# Designing a minibinder against an IS200/IS605 transposase

Our target is an IS200/IS605 family transposase from Bacillaceae.

Target sequence: MSEYNRNRHARYKLTYHLVVVTKYRKKCISQNMMKRLKEITDSLFEKWNCQVIEMNGEEDHIHILFDAPPQINLVNTINSYKTVTSRYIRKEFSQELSRFYWKPYF

Starting binder: MSEEERRKSSRIFSLAYQIAKLDPKIIFVVAVFVDGPGAEGIFAVVRSDGKVYSVSFKNTLEGAVEALEKVLEEFKKEKEAASQ

In silico complex, binder last:
């Protein structure tokens, strides 16, 4: 049985202003990494039924404006986002990242 | 979004980033707006050790800006005190 609020036909959505920073705030995000991050973000957020409105960033952070359904767990979802993006980026850009991290961080 | 709303949204991202810069253990910060009357927004600061700091704010762009400015000043004071 689906979850209901007091008005069971009402939809809720949450709008998020998210800022995610690189580990130790290293200025390691290249333009190619950013392009790849955008692709991964779009794929993950589609899977989570989230709508990305805007995504931008600098060398040491990204920010994402998005809508999400109310059933997502905020902290767990964003931690999963960091884990998945870190894994792809470290695998695909390992040479570039080795200049910034002595362990496989991101 | 109107131009004014886009400007306030940009301000929120700027403030959130400034808060994140104050503590190297912060891994992300997020302001959450809830669609609906009477709702409050939530601002959360999440650290790598799993600790979460959160405050509620009036669920408008203006309310978020005011809340984040306040959080930023409080975190700056704490950082300055720790360096004394």
């Amino acid at each position: 049985m689906s979850e209901y609020n007091r008005n069971r036909h009402a939809r809720y959505k949450l709008t998020y202003h998210l800022v995610v920073v690189t580990k130790y705030r290293k200025k390691c995000i290249s333009q190619n990494m950013m392009k790849r991050l955008k692709e991964i973000t779009d794929s993950l957020f589609e899977k989570w039924n989230c709508q990305v409105i805007e995504m931008n960033g600098e060398e040491d952070h990204i920010h994402i404006l998005f809508d999400a359904p109310p059933q997502i767990n905020l902290v767990n979802t964003i931690n999963s986002y960091k884990t998945v993006t870190s894994r792809y980026i470290r695998k695909e850009f390992s040479q570039e990242l080795s200049r910034f991290y002595w362990k496989p961080y991101f | 979004m109107s131009e004014e709303e886009r400007r306030k949204s940009s301000r929120i991202f700027s403030l959130a980033y400034q808060i994140a810069k104050l503590d190297p253990k912060i891994i992300f910060v997020v302001a959450v707006f809830v669609d609906g009357p009477g709702a409050e927004g939530i601002f959360a600061v999440v650290r790598s050790d799993g600790k979460v700091y959160s405050v509620s704010f009036k669920n408008t762009l203006e309310g978020a800006v005011e809340a984040l400015e306040k959080v930023l000043e409080e975190f700056k004071k704490e950082k300055e005190a720790a360096s004394q």

All the structures and outcomes that follow are computed predictions, untested by experiment.

## The first helix and first strand

Let's begin with two changes to the binder, F13L in its first helix and V32E in its first strand. Predicted binding is reduced. F13 lies against target H17, H63, I64 and L65, while the smaller leucine reaches only the histidines. V32 touches target L14, Y16 and L74; glutamate hydrogen-bonds to Y16 but leaves both leucines. Either loss of nonpolar contact could matter, and the starting design remains the running best.

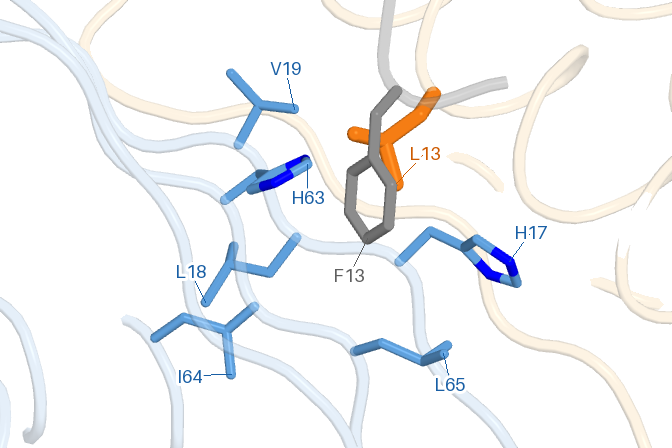
F13L is shown beside target H17, H63, I64 and L65, with the old side chain gray, the new one orange and target residues blue. The close-ups each come from a single predicted structure, whose polar contacts are dashed; the description keeps to bonds found in a majority of the models.

Now take A31L, in the strand. This variant is predicted to bind worse. Position 31 pairs its backbone with target H17, and leucine keeps that bond while adding contact with the histidine. Further along, however, binder D35 loses its backbone bond to target K13, so the extra bulk may disturb the pairing of the strands.

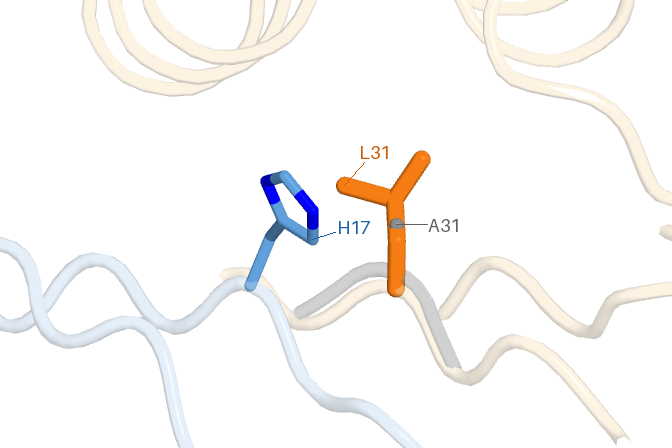
A31L is shown with target H17.

What about F13S together with the strand change F33H? The predicted effect is strongly negative. Serine retains only target H63 from the patch that F13 covers. Binder H33 still pairs with target T15 but no longer touches H17. Stripping both phenylalanines away from that histidine is a plausible cause, though we cannot divide the cost between them.

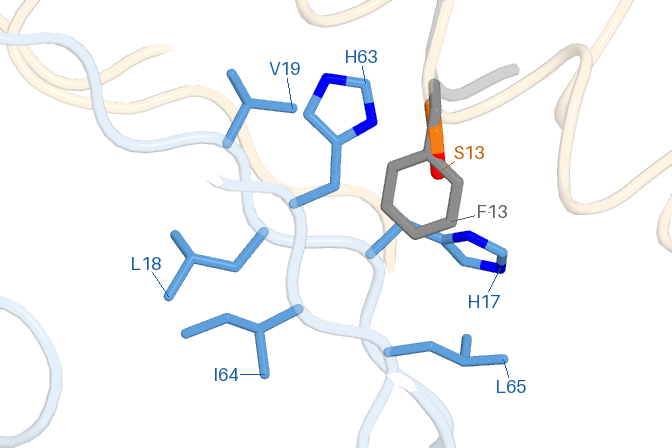
F13S is shown with target H17, H63, I64 and L65.

On the other face of the strand, F28Q is expected to reduce affinity. The phenylalanine sits among target L18, V20 and I78, and glutamine keeps only I78. Next door, binder I27 loses its backbone bond to target V21. A polar amide seems a poor substitute for a ring in this greasy patch.

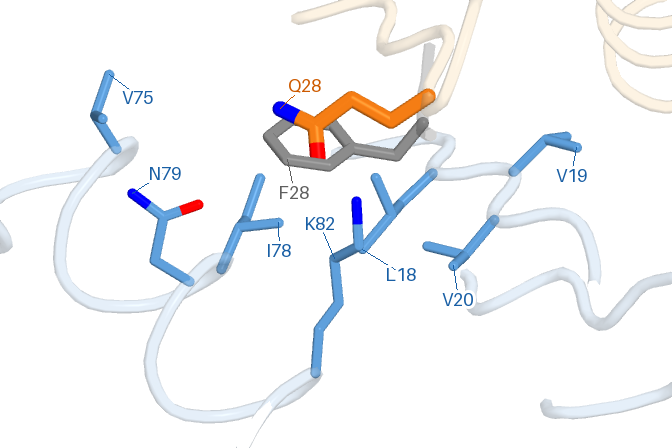
F28Q is shown with target L18, V20 and I78.

Back in the helix, R6A with Y17R is predicted to bind more weakly. Alanine removes the salt bridge to target E54. Y17 touches target V19, D60 and H61 and hydrogen-bonds to D60, whereas arginine contacts only H61. Notice that putting a positive charge near an aspartate does not guarantee a salt bridge.

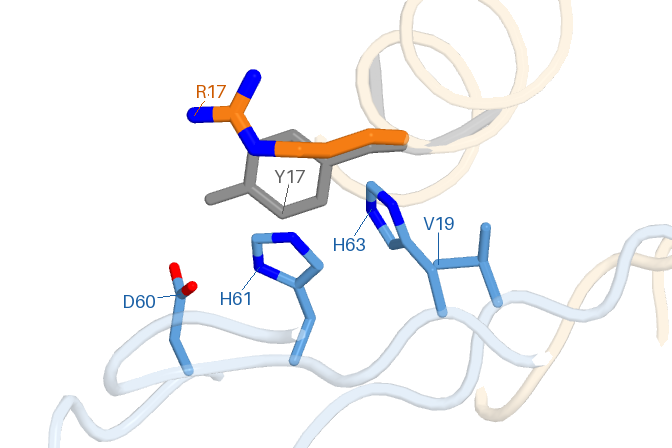
Y17R is shown with target V19, D60 and H61.

Combine I26V, in the loop before the strand, with F33Q, and predicted binding is unchanged. Either residue at position 26 only grazes target V21. Glutamine at 33 gives up the ring's contacts with target T15 and H17 but preserves the backbone bond to T15, so that ring appears dispensable here. With no gain, we keep the starting design.

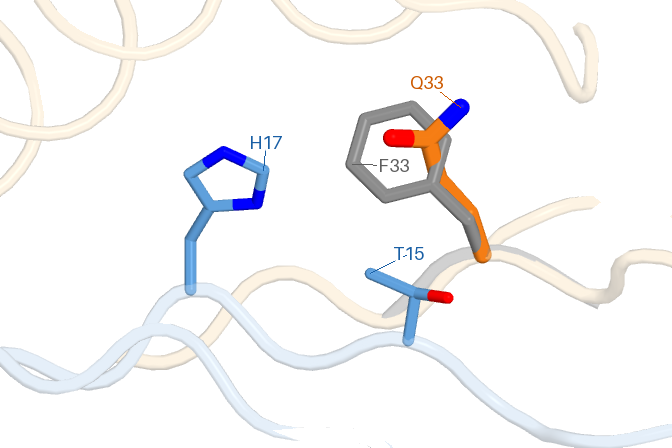
F33Q is shown with target T15 and H17.

Pairing R6V with the loop change D23T reduces predicted binding. Valine cannot form the salt bridge to target E54, while position 23 stays at the fringe of target R25. The lost bridge is a reasonable suspect, since both variants lacking R6 fall behind, but neither changes it alone.

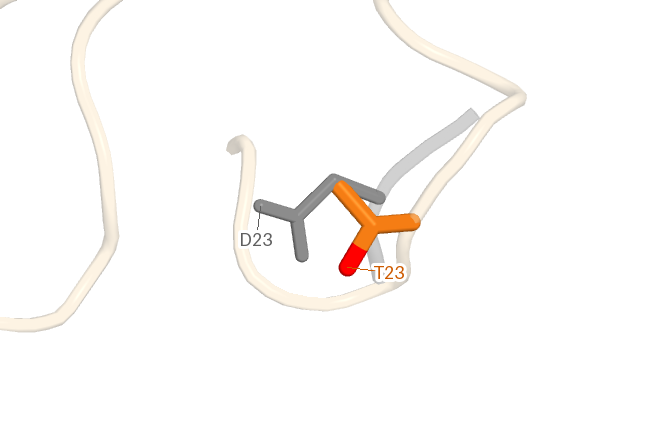
D23T is shown, with no target residue near enough to draw.

Next comes V32F, and its predicted effect is negative. Although larger, phenylalanine touches only target Y16, losing valine's contacts with L14 and L74. At the strand's far end, binder I27 trades its backbone bond with target V21 for one with K82. The rigid ring may fit poorly enough to shift the strand.

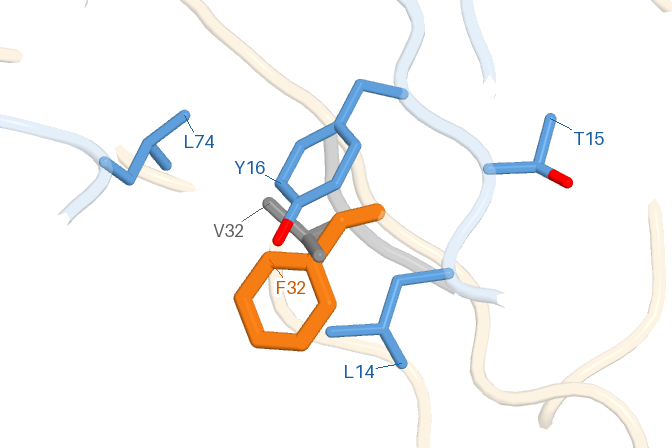
V32F is shown with target L14, Y16 and L74.

We return to F13L, this time with F33L. The variant is predicted to bind about as well as the running best. Binder L13 again holds target H17 and H63, and binder L33 keeps just its backbone bond to target T15. Leucine can therefore be tolerated at 13, which points toward V32E as the liability in our first variant, without proving it.

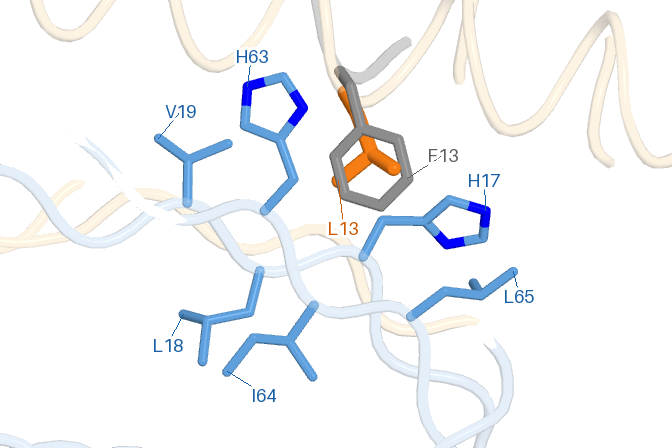
F13L is shown with target H17, H63, I64 and L65.

At the end of the helix, K21R also leaves predicted binding essentially unchanged. The backbone hydrogen bond from position 21 to target R25 fades to a glancing contact. The swap conserves the positive charge, and that particular bond seems to matter little. Neither of these neutral variants is carried forward.

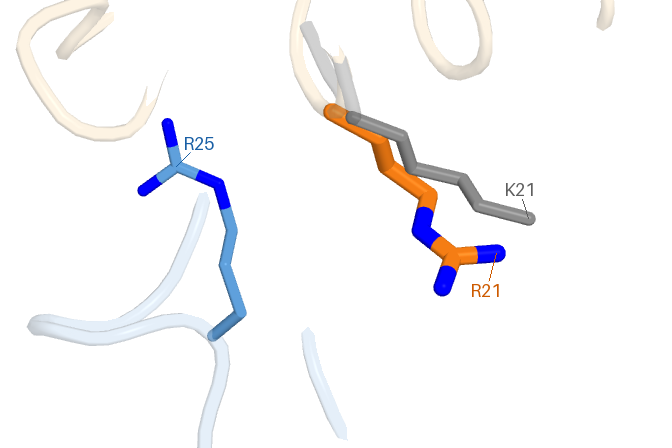
K21R is shown with target R25.

## The two faces of the target's sheet

Consider S9Y, earlier in the helix. Predicted binding is sharply reduced. Serine hydrogen-bonds to target H17; tyrosine replaces that bond with bulk against H17 and L65. Distant contacts rearrange too, including loss of the backbone bond between binder I27 and target V21. We can infer that a large ring here changes how the binder sits.

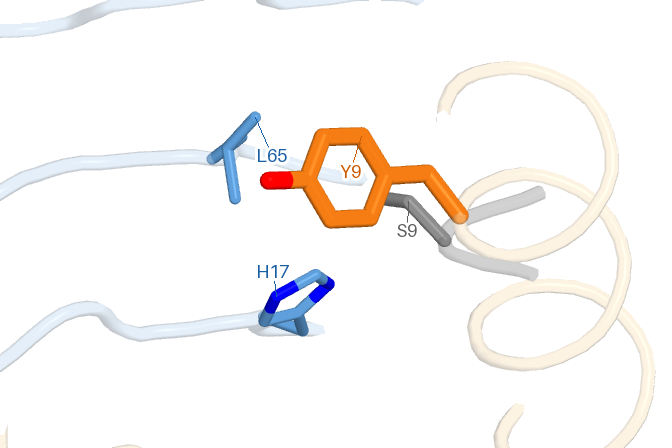
S9Y is shown with target H17 and L65.

Across the sheet, F28L is predicted to bind far worse. Leucine still meets target L18 and I78 but falls short of V20. Being hydrophobic is apparently insufficient here, and the reach and flat shape of a ring may matter. The contacts do not explain why leucine costs more than glutamine.

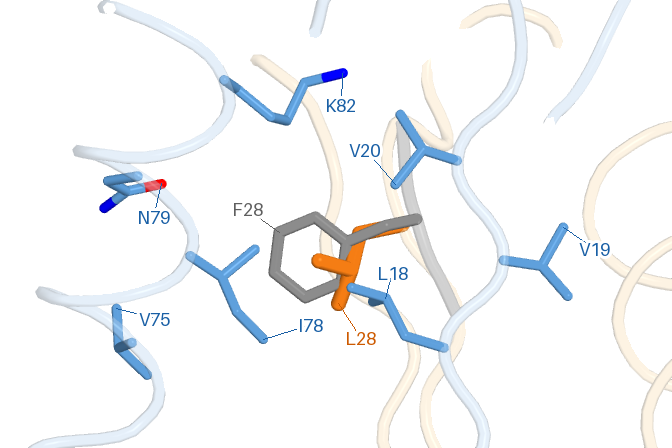
F28L is shown with target L18, V20 and I78.

With F13E and F33Y together, we expect a large drop in affinity. Glutamate hydrogen-bonds to target H61 and keeps H63, but abandons H17, I64 and L65. Binder Y33 stays on target T15 and loses H17, and binder S9 loses its bond to that same histidine. A new polar bond seems unable to pay for placing a charge on a patch that a nonpolar ring had covered.

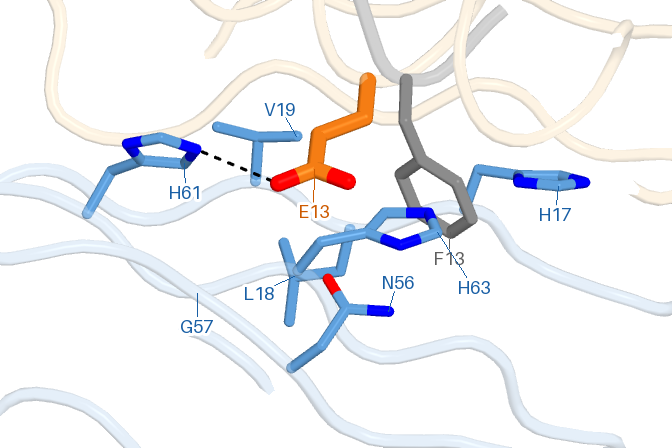
F13E is shown with target H17, H61 and H63.

Now we change two neighbours on one face of the strand, F28I and V30M. The variant is predicted to bind more weakly. Isoleucine leaves target L18, V20 and I78 altogether and touches K82. Methionine keeps target L18 and L74 but loses Y16 and I78. Both substitutes are hydrophobic, yet both cover less of this surface, which again suggests that shape counts.

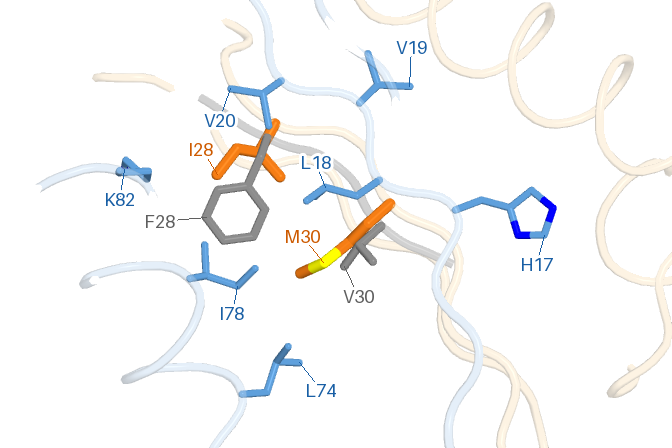
F28I and V30M are shown with target L18, V20, L74, I78 and K82.

For A16I, in the helix, the predicted effect is strongly negative. Alanine rests against target V19, and isoleucine touches H17 as well, while binder Y17 and V29 lose contact with target V19. Those same losses occur in a neutral variant, so they cannot be the whole story. Perhaps the helix lies too close to the sheet to accommodate a branched side chain.

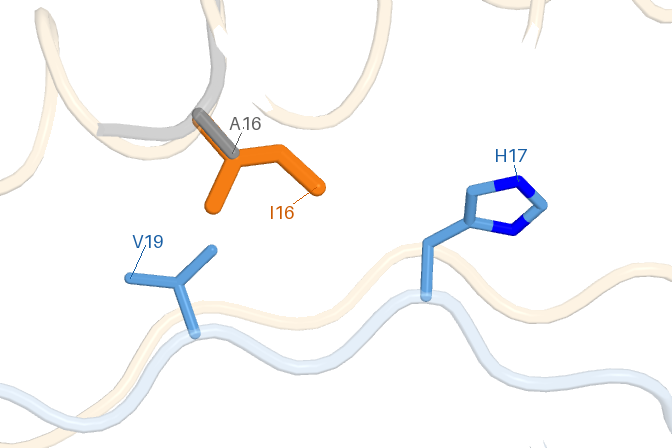
A16I is shown with target H17 and V19.

## The strand and its flanking loops

Just past the strand, we make the loop change G36K. Predicted binding is improved, and this variant becomes the running best. Neither glycine nor lysine makes a persistent target contact in this comparison. Elsewhere, target R25 exchanges its bond to the backbone of binder K21 for bonds to binder P24 and I26, and target V19 loses binder Y17 and V29. Replacing glycine may restrain the loop, or the added charge may help, but the contacts offer no direct explanation.

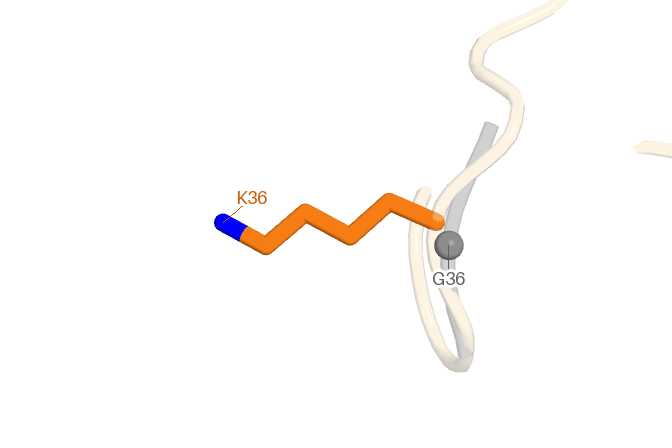
G36K is shown, with no target residue near enough to draw.

Keeping K36, we add F28Y and V32R. The pair is expected to enhance affinity, and both changes join the running best. Tyrosine preserves the ring against target L18, V20 and I78, though it drops a contact with N79 that F28 makes in the G36K design. Arginine keeps target L14 and Y16, plausibly through its long aliphatic stem, and loses L74. Binder V30 also loses target I78. These contacts do not account for the gain, and we cannot credit either change alone.

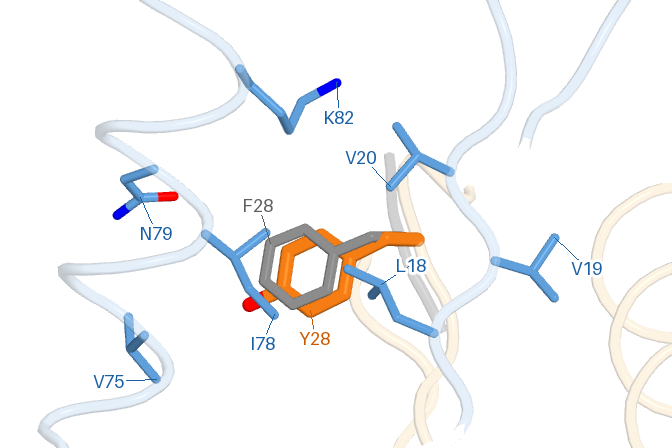
F28Y is shown with target L18, V20, I78 and N79.

From that design, we try P24W in the loop with Y28R. This variant is predicted to bind much more weakly, so the running best stands. Proline only skims target R25, whereas tryptophan meets the target's Y24. Arginine keeps target L18, V20 and I78 and hydrogen-bonds to N79, but brings its charge close to K82. Repulsion, a charge in greasy surroundings or the loss of proline's rigidity could outweigh the added contacts.

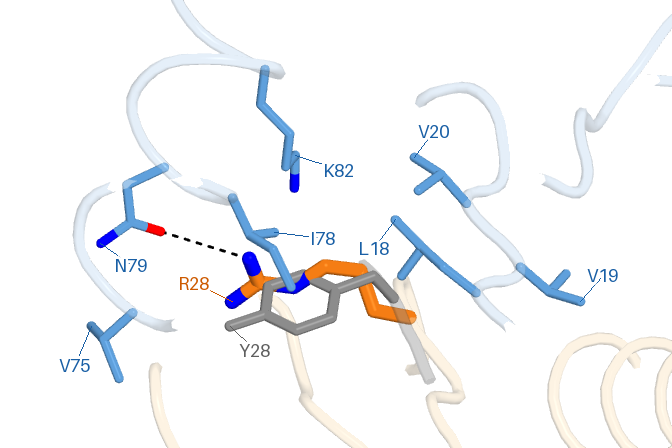
Y28R is shown with target L18, V20, I78, N79 and K82.

Take F13Y in the helix with A31D in the strand. Predicted binding is greatly reduced, and neither change is kept. In the running best, F13 touches target H17, V19, H63, I64 and L65; tyrosine retains only V19 and H63. Aspartate adds a hydrogen bond to target H17, while binder D23 and I26 lose their backbone bonds to target R25. Both changes put polar groups into a close-fitting region, where shedding water may cost more than a new bond returns.

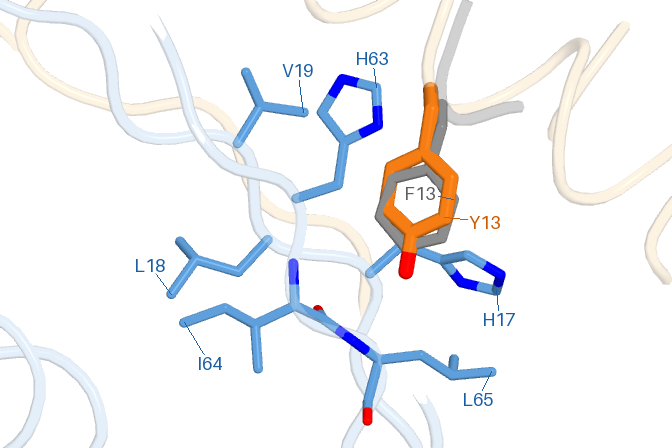
F13Y is shown with target H17, V19, H63, I64 and L65.

## The whole interface

The best design overall carries F28Y, V32R and G36K, and is predicted to bind far more tightly than the starting binder.

Its sequence: MSEEERRKSSRIFSLAYQIAKLDPKIIYVVARFVDKPGAEGIFAVVRSDGKVYSVSFKNTLEGAVEALEKVLEEFKKEKEAASQ

Its interface is modelled with confidence, and in this complex binder V34 and K36 both touch target Y12.

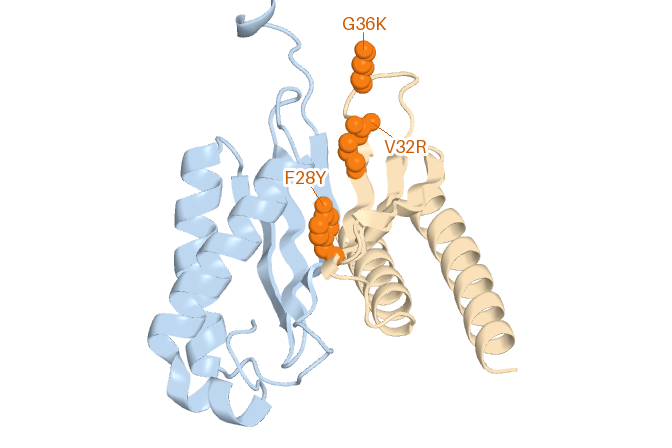
The whole final complex is shown with the target pale blue, the binder pale orange and the side chains that differ from the start as orange spheres.

So what does this target want? The predictions favor a binder that extends its sheet, with the backbones of binder I27, V29, A31, F33 and D35 pairing with target V21, V19, H17, T15 and K13. On one face, they favor an aromatic ring at binder position 28, phenylalanine or tyrosine, against target L18, V20 and I78, with valine alongside at 30. At 32, valine and arginine both maintain contact with target L14 and Y16, while the glutamate and phenylalanine variants lose L14 and fare worse. Beyond the strand, lysine is preferred to glycine at 36.

On the other face, the predictions favor a snug fit around target H17 and V19: a small hydrogen-bonding serine at binder position 9, alanines at 16 and 31, and a nonpolar residue at 13, either phenylalanine or, in one pairing, leucine. Binder Y17 keeps its hydrogen bond to target D60, although its contribution is never isolated. Positions 21, 26 and 33 appear more forgiving.

The things to avoid, by these predictions, are extra bulk at binder positions 9, 16 and 31, loss of the ring at 28, and probably polar groups at 13 or a positive charge beside target K82.